# Editing a two-helix minibinder against a phage tail assembly chaperone

The target, the phage tail assembly chaperone (TAC) from Kaistia soli: MELSNLRVNLVNIEQGAWVNKIPGLGDMALKVRGFGNADYERVSSELVAALPLAARGDEKESNRIATTLLVETVLLDWSGLTADAKPVPFSKEKAFELLSDPAYRDLANGVSWAAQRVARIFDDSIEADAKN

The starting binder, 89 residues long: NEAIKKEIKELQEILAEDKYWLKKHTARLAAKEKALAEARKKHPADPGKIAKFEAKFDVAAFNLNHKKNTLKDMIPLTKRLIAELKALL

The predicted pose of the binder on its target:
Amino acid sequence: MELSNLRVNLVNIEQGAWVNKIPGLGDMALKVRGFGNADYERVSSELVAALPLAARGDEKESNRIATTLLVETVLLDWSGLTADAKPVPFSKEKAFELLSDPAYRDLANGVSWAAQRVARIFDDSIEADAKN
Amino acid sequence: NEAIKKEIKELQEILAEDKYWLKKHTARLAAKEKALAEARKKHPADPGKIAKFEAKFDVAAFNLNHKKNTLKDMIPLTKRLIAELKALL
């Protein structure tokens, strides 16, 4: 195991970066923070601590918490999403609507996939985006 | 071809990491379940002490369930991307 392969991009985890070529999302790109960012850790602990005992292991409650975490602490923006050939602008409200809907589970899964990958995208991608 | 091979290797490492973390979360939950059961036997009239172990079990259960739900769909998608990249070689 090379030491450099153990490295993660802490700037991307905490501040977010654009990720493309996401399986199932075609030409869409997502701007995401990485899992384990400070807000994700704090909010997940708060939501789990507030969960009633009777709701433990309930799939519906687990999905609600996961959606809340993705929208509030991970997903920052998207590009390449259209409805009736018109761009759908990013908003937290629209993100929550789509990520809560099982018909759009590919989007929710894509956000999670991007959040894992963004930690392993290094400075060259950020510098290229910044020059635009 | 070197850039494609590098990307394939990175995706294969993600798959290995996914399997590792699933196993790790499973073991963490089992350890918390055992600790909770032991605490209930030792402190049957002390709800404050049992509550600490219940909270740790709840966090471990959420973490495992969240990882399972994410990986159910994401592992096949990652494998598909690897296969598509290999076809370009």

The site was mostly helical. It included hydrophobic target residues such as V48, I65, L69 and W113, the arginines R105, R117 and R120, and loops carrying K21, P23, F35 and R56.

All structures and changes in binding here were computed, and none was measured. Each mutant was compared with the parent, meaning the best design up to that point.

## 1. D58->M/F62->H

These edits in binder helix 2 left predicted affinity about the same. They removed a charge and made an aromatic ring more polar, but neither the parent nor the mutant docked convincingly, so there were no reliable contacts to compare.

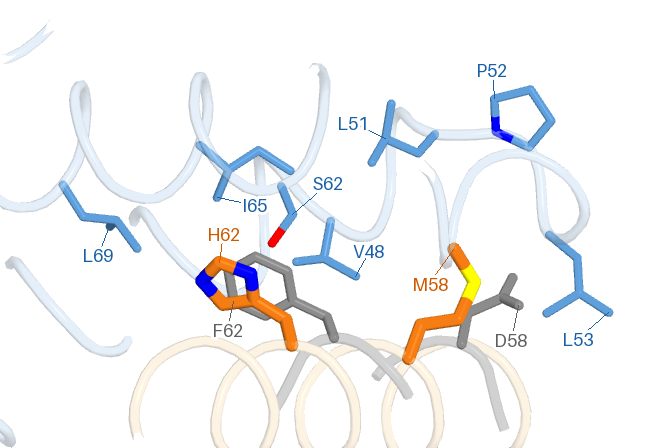
D58->M/F62->H near target V48, S62, I65 and L69, with old side chains in gray, new ones in orange and target residues in blue. These views use one predicted model apiece and draw its polar contacts as dashes; some don't hold up in repeat predictions, and the text doesn't count them.

## 2. M74->H/R80->V

The modelled interaction got weaker with this helix 2 pair. A flexible hydrophobic side chain became a polar ring, and a long positive one became short and branched. The binding mode remained uncertain, leaving the loss unexplained.

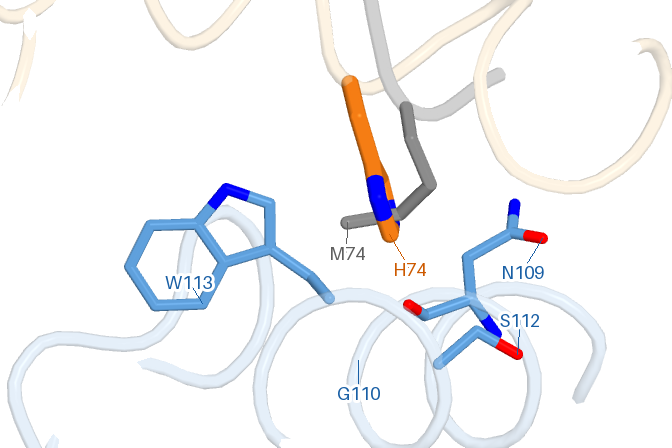
M74->H beside target N109, S112 and W113.

## 3. D58->S/D73->N

Neutralizing these two helix 2 aspartates made little difference to predicted affinity. With no dependable placement on the target before or after, this said little about either charge.

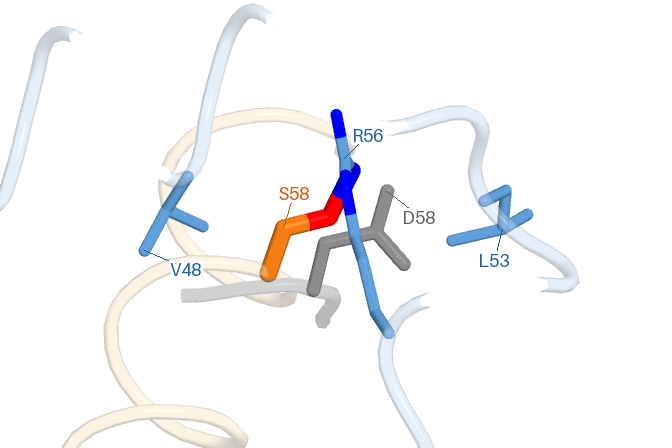
D58->S with target V48, L53 and R56.

## 4. E7->K/I14->W

The modelled interface neither improved nor deteriorated appreciably. Helix 1 took a charge reversal and a much larger side chain, yet the complex was still too uncertain to interpret.

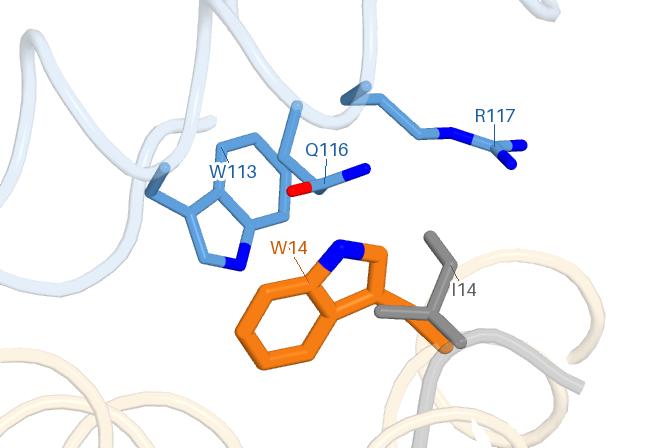
I14->W near target W113, Q116 and R117.

## 5. D73->K/L77->Q

Predicted affinity fell. The edits reversed a charge and replaced a leucine with an amide, about one turn apart in helix 2. Neither design had a trustworthy docking arrangement, so contacts offered no explanation.

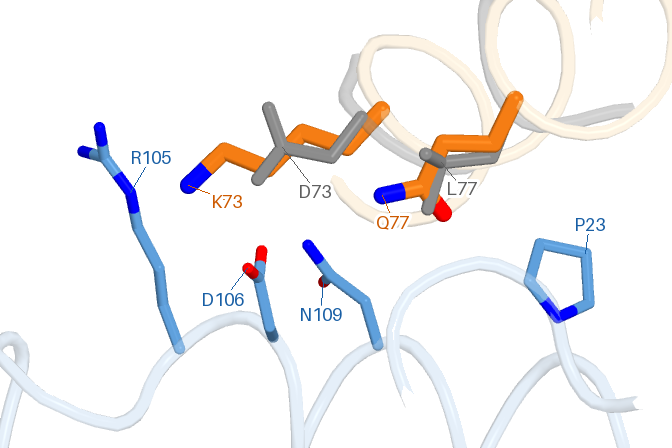
D73->K/L77->Q with target P23, R105, D106 and N109.

## 6. T78->N

Predicted affinity rose sharply, and this mutant became the parent. The binder now had a well-defined position on the target, with N78 in helix 2 hydrogen-bonded to target W113 and Q116. An asparagine amide reaches farther than a threonine hydroxyl and can both donate and accept hydrogen bonds, which may have helped settle the helix there.

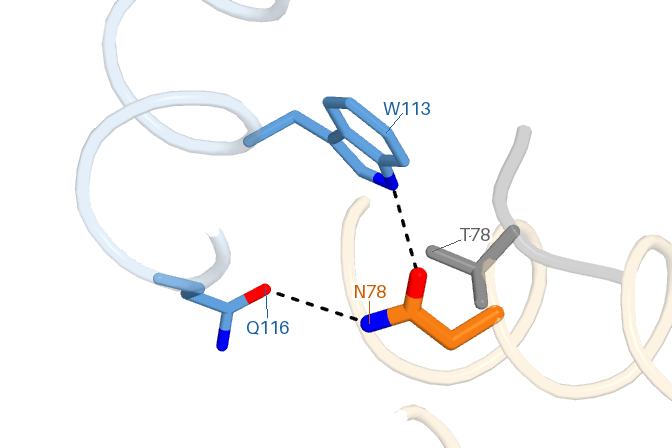
T78->N next to target W113 and Q116.

## 7. V59->H/F62->Y

The modelled interface deteriorated. In the parent, binder V59 in helix 2 had rested against target S45 and V48, whereas H59 found no lasting partner. Binder F62 had nestled among target V48, S62, I65 and L69. Y62 kept V48 and I65 and reached L51, but gave up S62 and L69. More polar side chains probably suited this largely hydrophobic patch less well, although either edit could have caused the loss.

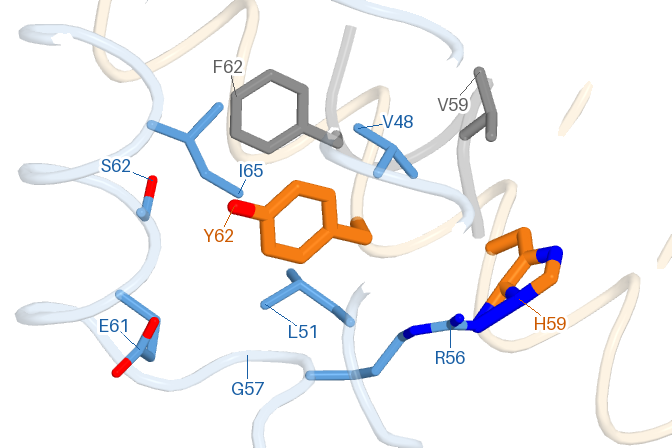
V59->H/F62->Y near target V48, L51, S62 and I65.

## 8. E7->K

On this parent, the charge reversal made the modelled interaction much weaker. Binder E7 in helix 1 had formed a salt bridge with target R117, and with lysine there the binder no longer docked reliably. Repulsion from the arginine was a plausible cause. The same edit had been part of neutral mutant 4, but that parent had no settled interface to disrupt.

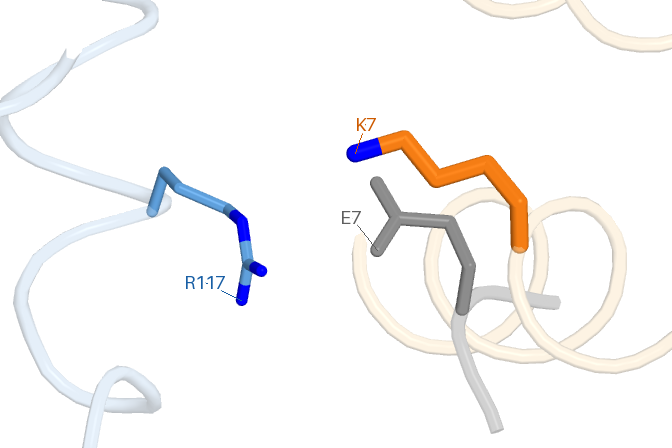
E7->K and target R117.

## 9. L77->F

A large drop in predicted affinity followed. Binder L77 in helix 2 had lain against target P23 and W113, while the phenylalanine mutant had no clear binding mode. Both residues are hydrophobic, so size or shape was the likelier problem: a rigid ring may not have fitted where leucine did.

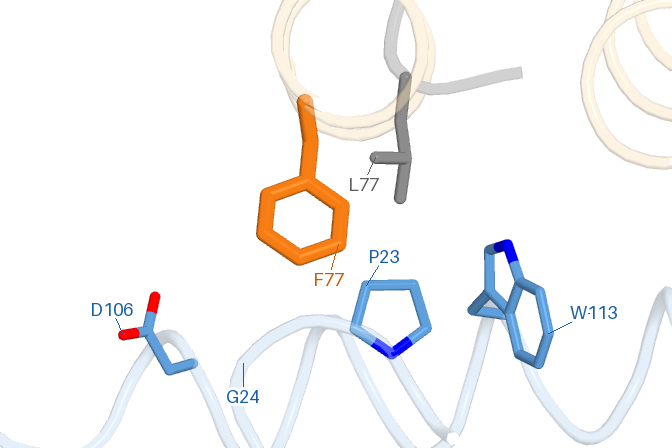
L77->F among target P23, G24, D106 and W113.

## 10. E13->W/K68->M

The modelled interface improved greatly, and both edits joined T78->N in the new parent. Binder E13 in helix 1 had touched target R120 and formed a salt bridge with it, but W13 made no persistent target contact. Position 68 in helix 2 made none as either lysine or methionine.

Instead, the binder shifted on the target. Binder E7 and E10 lost their salt bridges to target R117, and E10 now lay against target K21 and paired with its charge. Binder I14 left target Q116 and gained P23. The benefit presumably came from this reseating, but the contacts did not show how it arose or which edit was responsible.

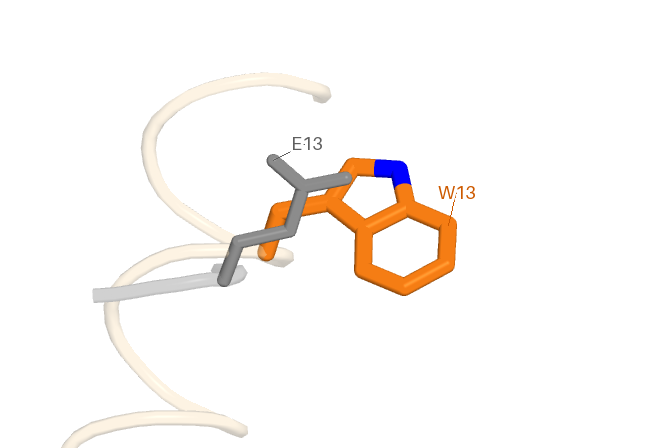
E13->W, with the old binder laid onto the new pose and no target residue close enough to be drawn.

## 11. K19->Q/D58->N

Predicted affinity held roughly steady, so the parent stayed. Position 19 in helix 1 had no regular target partner before or after. Binder D58 in helix 2 had formed a salt bridge with target R56, and N58 still leaned against that arginine without the charge pairing. Loop salt bridges often compete with water, which might explain why this one seemed dispensable.

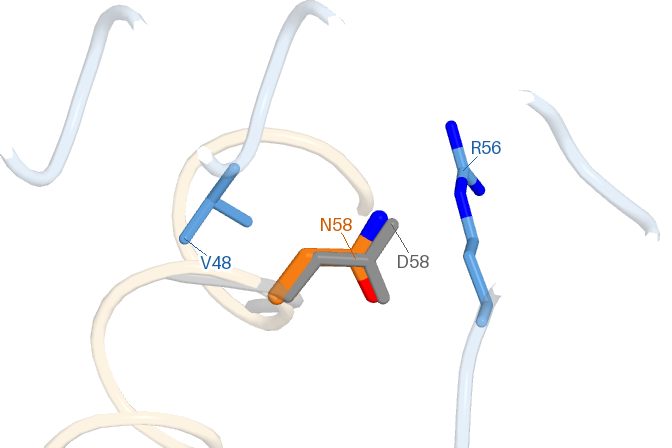
D58->N near target V48 and R56.

## 12. I14->V/V59->F

Predicted affinity fell steeply. Binder I14 in helix 1 had bridged target P23 and W113, but the shorter valine reached only W113. In helix 2, F59 touched target S44 and S45 and lost the hydrophobic contact V59 had made with V48.

Binder D58 gained packing against target R56, but E10 lost its packing with target K21, and T70 lost its hydrogen bond to target S112. Shrinking one side chain while enlarging another seemed to disturb the fit broadly, though their effects could not be separated.

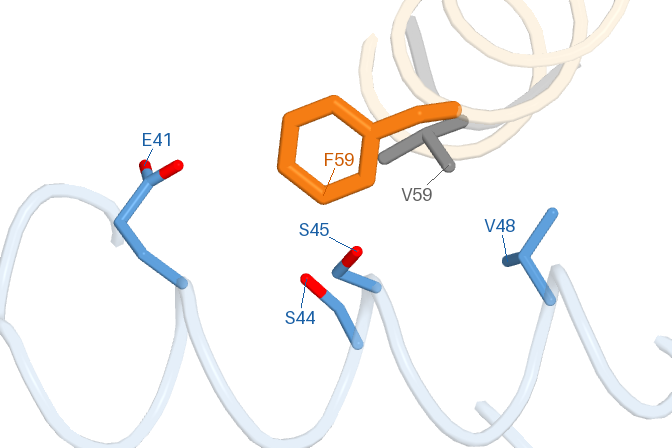
V59->F with target E41, S44, S45 and V48.

## 13. L11->M/D73->N

The modelled interaction became far weaker. Binder L11 in helix 1 had sat against target P23, a contact methionine did not maintain. In helix 2, N73 kept the hydrogen bond to target N109 but lost the packing there and the salt bridge to R105 that D73 had made. Binder E10, I14 and H66 also lost packing against target K21, P23 and L70, respectively.

Either the missing charge or the looser hold on the proline loop could have been responsible. D73->N had also appeared in neutral mutant 3, before there was a defined interface.

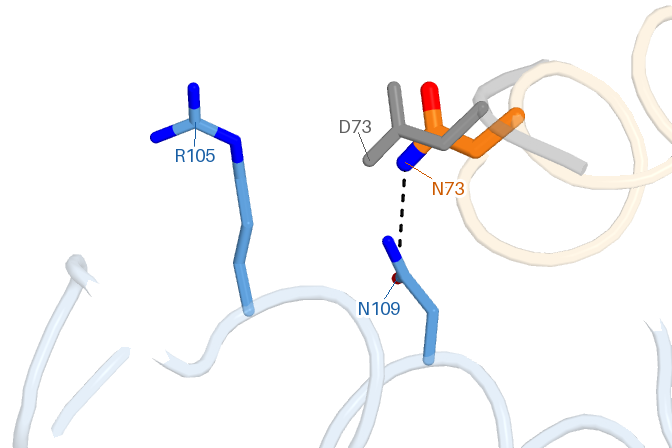
D73->N beside target R105 and N109.

## 14. E17->L/F62->D

The modelled interface deteriorated badly, and the binder lost any convincing placement. Binder E17 in helix 1 had formed salt bridges with target R117 and R120, which leucine cannot do. Binder F62 in helix 2 had filled the patch formed by target V48, S62, I65, A66 and L69, where a small charged aspartate would be costly to bury. Each edit looked mismatched to its surroundings, so neither could be blamed alone.

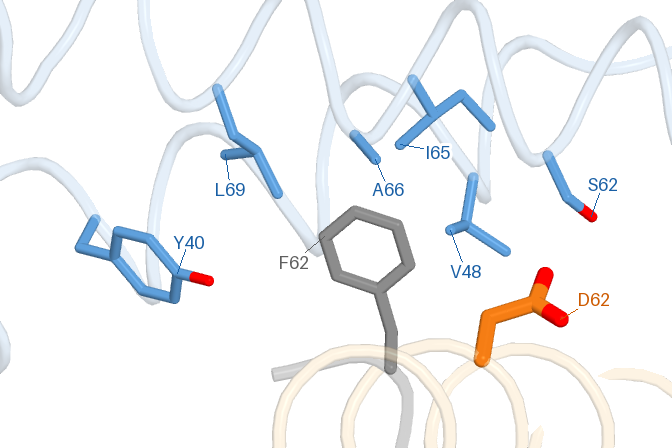
F62->D amid target Y40, V48, S62, I65, A66 and L69.

## 15. E17->D/L77->A

Predicted affinity went down. Binder D17 preserved the salt bridges to target R117 and R120 despite its shorter reach. L77 had only grazed target P23 and G24 in this parent, and alanine made no sustained contact. Binder I14 and L81 also came away from target P23, and T70 lost its hydrogen bond to target S112. Leucine may have supported the neighboring packing, or the shorter acid may have pulled the binder out of position.

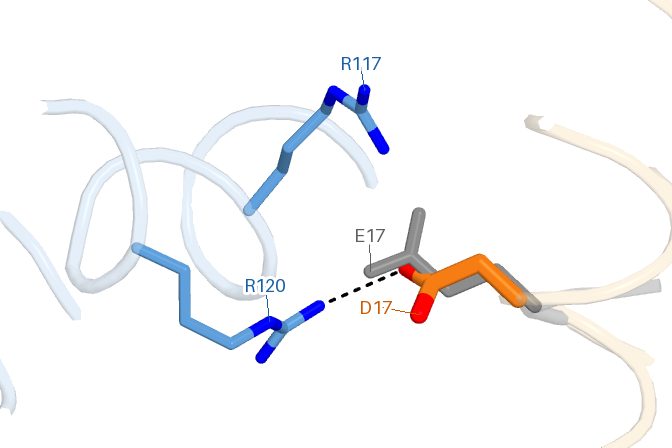
E17->D with target R117 and R120.

## 16. D58->N

Alone, this edit left the modelled interaction essentially unchanged. As in mutant 11, binder N58 traded the salt bridge with target R56 for simple packing, supporting the inference that this charge added little. The parent was retained.

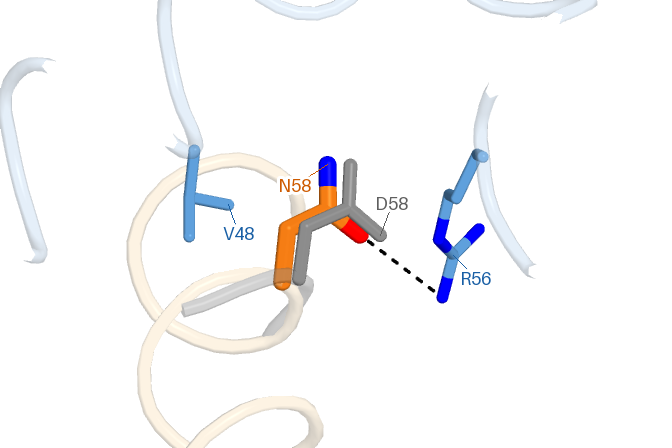
D58->N alongside target V48 and R56.

## What the predictions favor

The best design was mutant 10, carrying E13->W/K68->M/T78->N. Its modelled interface was well defined and its predicted affinity far above that of the start.

Its sequence: NEAIKKEIKELQWILAEDKYWLKKHTARLAAKEKALAEARKKHPADPGKIAKFEAKFDVAAFNLNHKMNTLKDMIPLNKRLIAELKALL

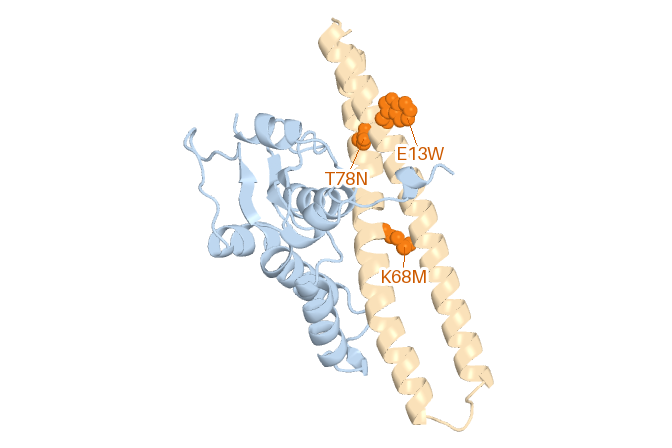
The whole final complex, with the target in pale blue, the binder in pale orange and the side chains that differ from the start as orange spheres.

None of the retained edits was among the final interface's steady contacts, not even N78, whose hydrogen bonds had accompanied the first clear docking. They may have mattered mainly for how the binder was seated.

The predictions favored closely fitting hydrophobic side chains in two regions. Binder V59 and F62 covered the patch around target V48, I65 and L69, while L11, I14, M74 and L81 gathered around target P23, with I14 and M74 also touching W113. Leucine at nearby binder position 77 fared better than the alternatives tried.

Acidic side chains suited the target's basic residues: binder E10 at K21, E17 at R117 and R120, and D73 at R105. Aspartate also maintained the pairing at position 17, though in a mutant predicted to bind more weakly, while position 58 tolerated a neutral amide. Binder D18, N63 and T70 supplied hydrogen bonds to target W113, Y40 and S112, respectively, and binder W21, H66 and K67 added packing, but none of these was varied.

The predictions argued against a positive charge facing target R117 and a bulky ring at binder position 77. Less conclusively, because the edits came in pairs, they also disfavored rings at position 59, more polar side chains at 62, looser packing around target P23, and removing the acids at binder positions 17 and 73.